The target is the N-acyltransferase YncA.

Target sequence: MDVRVATPDDAEAIAAIWNAEIRSGVSTFTTVEKTPQDVVRAIKGAEVFLVAAQGAAVLGFGTYGAFRGGPGYSATVEHTVYLTKGARGCGLGRRLMARLETVARVQGHHVMVAAVGSENAAGVAFHKALGFQQVGRLAQVGRKFDRWMDLILLQKML

Starting minibinder sequence: GAKEILERFKEALEAGENPDEAAELMAEGLKTALEVEDNEEVSKEFVRALLDAKNRKFRDAVFQKASALLLKNEEYDVADFLYEVLEEELKKRQ

The predicted pose of the binder on its target:
């Protein structure tokens, strides 16, 4: 298993992982699924887009983008990391995050933000173990599965 | 060859004036060293030279532009090498 740069050939596998979380997960509040074309655009538009792979099998992905618009926020990024359920607990998430943080640091970014749904306790614990600090909880800002959900904000200085 | 590009890259880093030119030299140099000459050691020297640059803002701009050039040109294996060596070299410096 290894972390590498994503290519457009990974787009279908990445979309499948992303859409599994969109459809039935609590890691994201969006319900709008990604097409492979959406993923190709995301890969080409990102400063870095990574996959965790075992041979041809994509087991997870990670990327980051702007935390918020405006030039005053340009050194703050927010990341997205998703793993297949079978790939969790074996250090792949830690490896993805380590490389994302390294690239972000050398790109000149100062803060990395994680926005994690409150029902994703494993996701919150994962980020705390990587040195993110919880800095806020936004009550009922998300809606999914016909219920209101809180968003937990964590950050790490790069 | 890649060593000639490396010397020009080092000069551009020391000058600290044109991040686009330095980024182009880095991207071209990494590609040449890895894909034409199959010389990982010269390839790693590009990353070390970048990290040794004294002007931090210039260094960051060069990295950003070089990384973007590699991805725009679909040089995915070269970009992957860049990030891997970057991670390794930063660990050695801590």
């Amino acid at each position: 298993m290894d972390v590498r740069v994503a290519t457009p050939d990974d787009a279908e596998a990445i979309a499948a992982i992303w859409n599994a979380e969109i459809r039935s997960g609590v890691s994201t509040f969006t319900t709008v699924e990604k097409t492979p074309q959406d993923v190709v655009r995301a890969i080409k538009g990102a400063e870095v887009f990574l996959v965790a792979a075992q041979g041809a099998a994509v087991l997870g992905f990670g990327t980051y983008g702007a935390f918020r618009g405006g030039p005053g926020y340009s050194a703050t990024v927010e990341h997205t990391v998703y793993l297949t359920k079978g790939a969790r607990g074996c250090g792949l998430g830690r490896r993805l995050m380590a490389r994302l943080e390294t690239v972000a640091r050398v790109q000149g970014h100062h803060v990395m933000v994680a926005a994690v749904g409150s029902e994703n306790a494993a996701g919150v614990a994962f980020h705390k173990a990587l040195g993110f600090q919880q800095v806020g909880r936004l009550a009922q800002v998300g809606r999914k599965f016909d219920r209101w959900m809180d968003l937990i904000l964590l950050q790490k200085m790069l | 060859g890649a060593k000639e590009i490396l010397e020009r890259f080092k000069e551009a880093l020391e000058a600290g004036e044109n991040p686009d030119e330095a980024a182009e030299l880095m991207a071209e140099g990494l590609k040449t060293a890895l894909e034409v000459e199959d010389n990982e050691e010269v390839s790693k020297e590009f990353v070390r030279a970048l990290l040794d640059a004294k002007n931090r803002k210039f260094r960051d701009a060069v990295f950003q532009k070089a990384s973007a050039l590699l991805l725009k040109n679909e040089e995915y294996d070269v970009a992957d090498f860049l990030y891997e060596v970057l991670e390794e070299e930063l660990k050695k410096r801590q």

All structures and binding effects described here are computed, not measured.

Y76W, in the binder's helix 5, ranks worse than the starting design. Tyrosine rests against the target's T7 and P8, and tryptophan keeps both contacts while also reaching target I43. The contacts do not explain the setback, but they show that touching more of the target need not help.

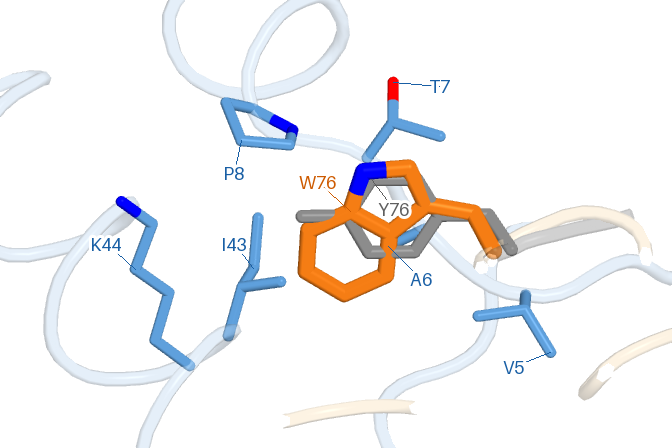
Y76W beside target T7, P8 and I43, with the old side chain in gray, the new one in orange and target residues in blue. Dashes in these pictures mark polar contacts in a single prediction; the text follows the consensus of the predictions, so the two can differ.

L90E, further along helix 5, scores about level with the start and is not kept. Leucine only grazes the target's T102 and V106, whereas glutamate forms a salt bridge with target R105. The attraction may do little more than repay the cost of drawing charged groups away from water.

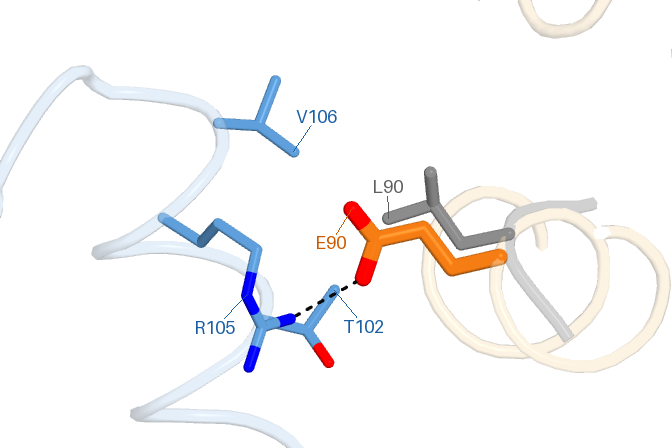
L90E with target T102, R105 and V106.

Q64R, in helix 4, comes out ahead in the prediction and becomes the best design so far. Glutamine simply lies against the target's Q107, while arginine makes a hydrogen bond to that residue's backbone. Its long side chain, tipped with hydrogen-bond donors, probably suits a backbone carbonyl available near the end of the target helix.

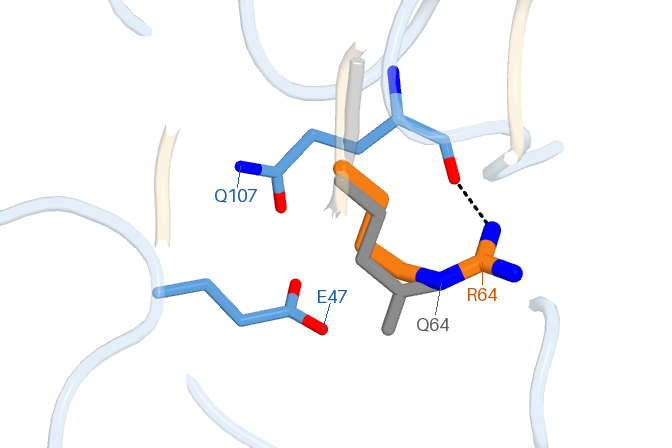
Q64R with target E47 and Q107.

With R64 in place, Y76A scores far below the best design so far. The tyrosine in this design spans the target's V5, T7 and P8, but alanine reaches only V5. A methyl group likely leaves uncovered much of the surface that a flat ring can cover.

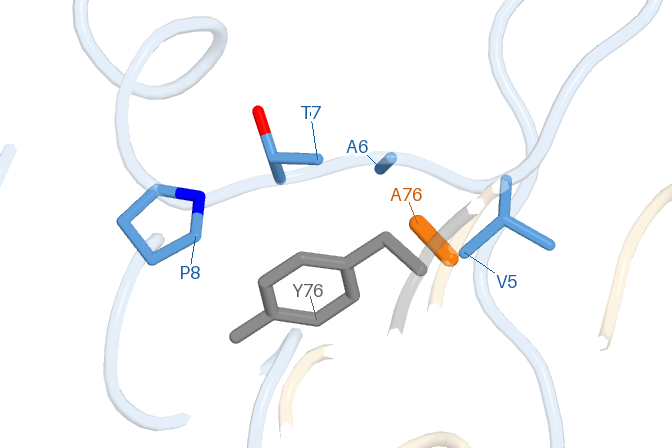
Y76A with target V5, T7 and P8.

The calculation strongly disfavors F63Y, in helix 4. Phenylalanine nestles against V103, V106 and Q107 on the target helix, and with tyrosine the binder has no reliably predicted placement. There are thus no new contacts to interpret, though the added hydroxyl may lack room or a polar partner in this largely nonpolar spot.

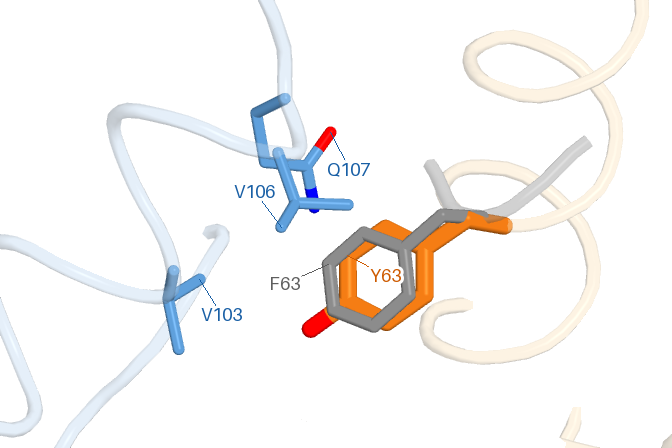
F63Y with target V103, V106 and Q107.

Pairing E74K, in a binder loop, with Y83Q, in helix 5, gives a variant that ranks worse. Glutamate 74 brushes the target's K44, and lysine finds no lasting contact. Tyrosine 83 sits against target V5, V48 and V103, whereas glutamine meets R99 and V103, giving up the two strand residues. Elsewhere, binder E87 settles against target R99 and T102, while binder D60 and Y76 lose target G108 and V5, respectively. Losing the ring is a plausible cause, but the two changes are not separated.

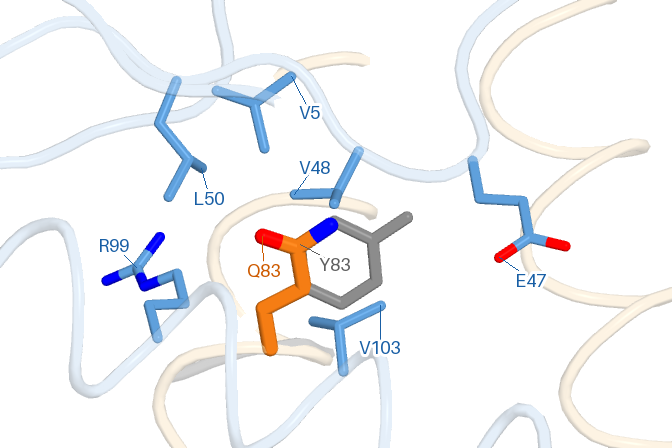
Y83Q with target V5, V48, R99 and V103.

Y83W, made alone, is expected to reduce affinity greatly. Tyrosine fits among the target's V5, V48 and V103, but the tryptophan variant yields no trustworthy bound arrangement. The larger double ring may be too bulky for this space between the target's strands and helix.

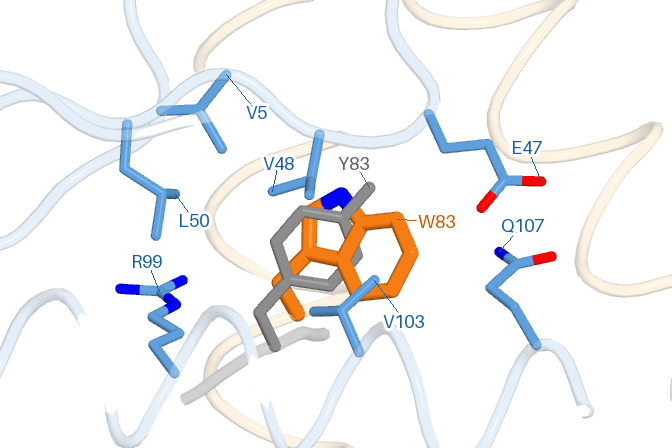
Y83W with target V5, V48 and V103.

D80T, in helix 5, scores above the best design so far and is carried forward with Q64R. Like aspartate, threonine lies against the target's R4 and hydrogen-bonds to the backbone of target V5. The aspartate's salt bridge with target R99 disappears, while binder Y83 gains contact with target L50. A small neutral side chain may satisfy this strand's backbone at a lower cost in shed water than a charged one.

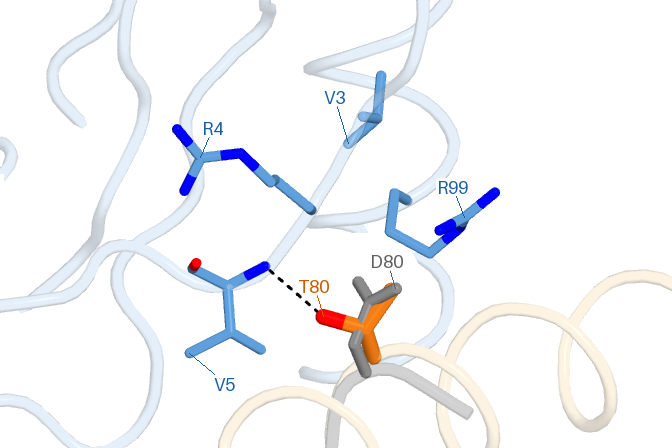
D80T with target R4, V5 and R99.

A79E, at the neighboring binder position, comes out far behind in the prediction. Alanine makes only glancing contact with the target's V5, and the glutamate variant cannot be placed on the target with confidence. A longer, charged side chain probably fits poorly so near a nonpolar valine.

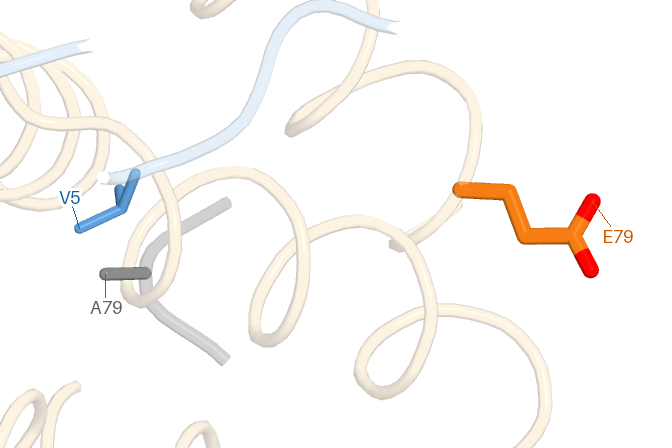
A79E near target V5, with the variant laid onto the earlier design's pose.

Y76H ranks about the same as the best design so far, so tyrosine stays. Histidine keeps the contacts with the target's V5 and T7 and lets go of P8 at no clear cost. Taken with the alanine and tryptophan variants, this suggests that the position prefers a single flat ring.

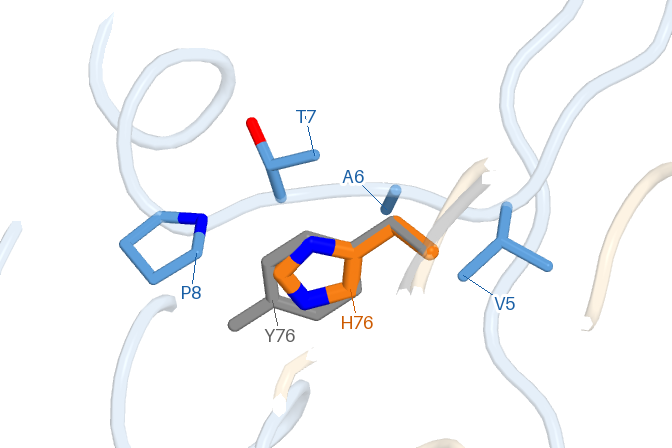
Y76H with target V5, T7 and P8.

R59H and R64I, made together in helix 4, are disfavored by the calculation. Arginine 59 skims the target's V106, and histidine holds no steady contact. Isoleucine 64 still touches target Q107, but its side chain cannot make the hydrogen bond to the backbone. Binder D60, F63 and Y83 also lose target G108, V103 and L50, respectively. The missing hydrogen bond would fit the result for Q64R, although either change could contribute.

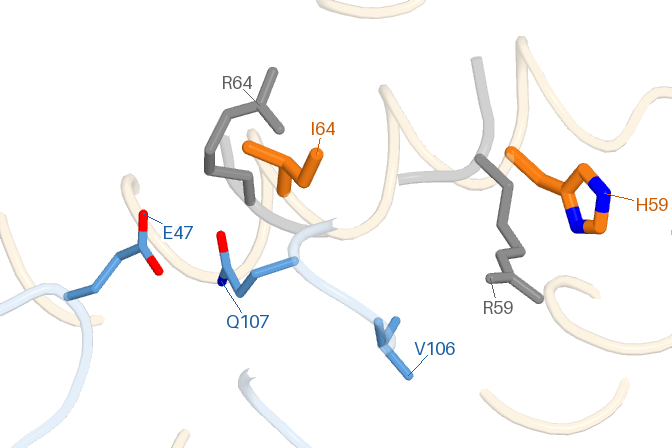
R59H and R64I with target E47, V106 and Q107.

The combination of L71Y in helix 4 and E87R in helix 5 ranks far worse. Leucine 71 hardly reaches the target's V5 and E47, while tyrosine leans on V5 and hydrogen-bonds to the backbone of target F49. At binder position 87, however, a salt bridge with target R99 and contact with target T102 give way to two positive charges close together. Binder Y83 also loses target L50. Repulsion from R99 likely outweighs anything the tyrosine offers, though neither change is tested alone.

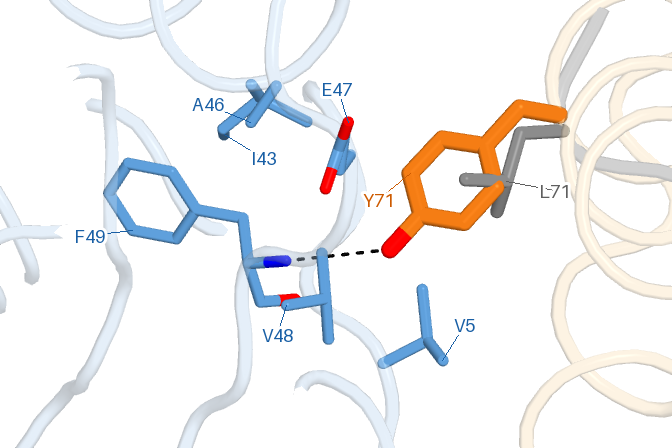
L71Y with target V5, E47 and F49.

T80L is expected to reduce affinity sharply. Leucine keeps the contact with the target's R4 but has no hydroxyl to bond with the backbone of target V5. Binder E84 also ends up near the like-charged target D2. Since aspartate and threonine both make the backbone bond and both fare better than leucine, that bond appears to be central to this position.

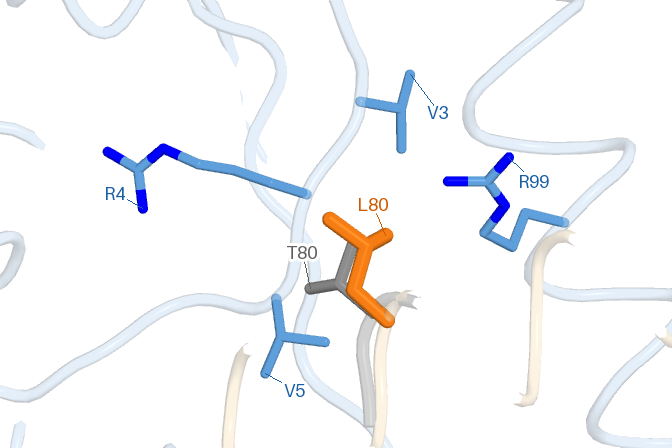
T80L with target V3, R4 and V5.

Y83I scores far below the best design so far. Tyrosine here touches the target's V5, V48, L50, R99 and V103, whereas isoleucine retains only the helix residues R99 and V103. Binder D60 and Y76 lose target G108 and V5, respectively. A new hydrogen bond from binder R64 to target Q107 and a salt bridge from binder E84 to target R99 do not compensate. Like glutamine, isoleucine seems to lack the shape needed to span from helix to strands.

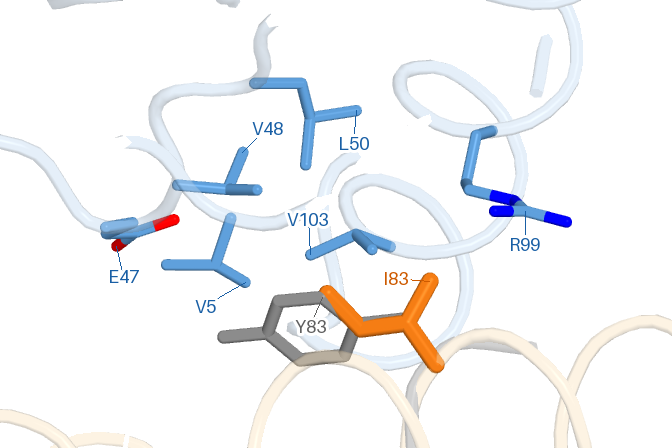
Y83I with target V5, V48, L50, R99 and V103.

Together, D60I in helix 4 and E84A in helix 5 are favored by the calculation, and both are kept. Aspartate 60 lies against the target's V106 and G108, while isoleucine covers Q107 and G108. Alanine 84 gives up most of the glutamate's contact with target R99, and binder Y83 and L86 lose target L50 and T102, respectively. A nonpolar side chain may suit the end of the target helix better than an acid, and removing E84 may ease repulsion from target D2. Neither change can be credited alone.

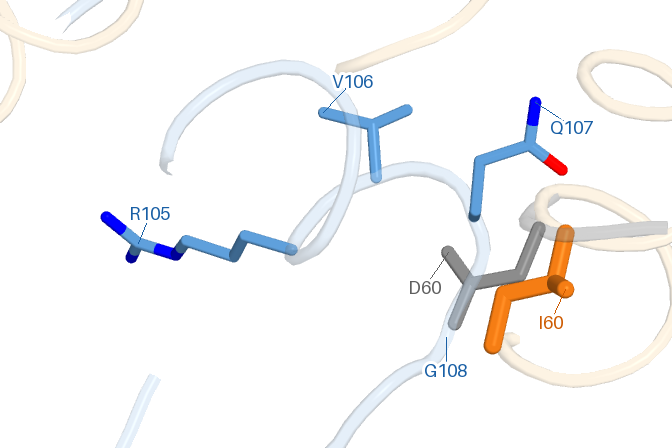
D60I with target V106, Q107 and G108.

The best design overall carries D60I, Q64R, D80T and E84A. It ranks far better than the start, and its interface is predicted with confidence.

Final sequence: GAKEILERFKEALEAGENPDEAAELMAEGLKTALEVEDNEEVSKEFVRALLDAKNRKFRIAVFRKASALLLKNEEYDVATFLYAVLEEELKKRQ

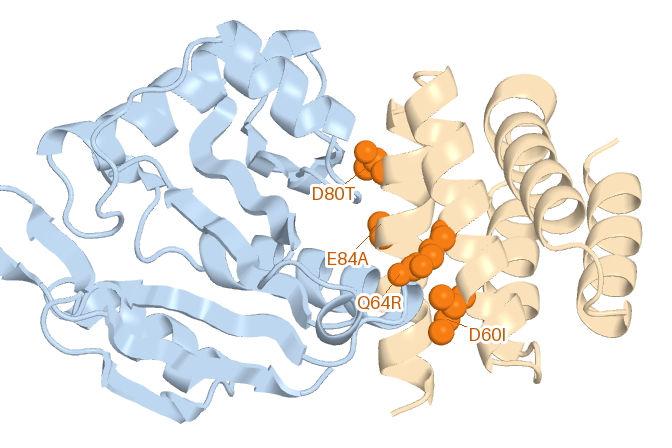
The whole final complex, with the target in pale blue, the binder in pale orange and the side chains that differ from the start as orange spheres.

The predictions favor a binder that meets YncA with single aromatic rings at its main contacts. Binder F63 lies on target V103, V106 and Q107, and binder Y83 links the target's strand residues V5 and V48 to its helix residues R99 and V103. At binder position 76, either tyrosine or histidine covers target V5 and T7.

Around these rings, the calculation prefers hydrogen bonds to the target's backbone, from a long donor at binder position 64 to Q107 and from a small, neutral, polar side chain at position 80 to V5. An acid at binder position 87 complements target R99, and binder L86 adds nonpolar contact with target V106. Isoleucine at binder position 60 and alanine at 84 are favored as a pair over the two acids.

On the binder, the predictions argue against tryptophan or loss of the ring at 76 or 83, a hydroxyl on the ring at 63, glutamate at 79 and a purely nonpolar side chain at 80. With less certainty, because the evidence comes from paired changes, they also argue against a nonpolar residue at 64 and a positive charge at 87.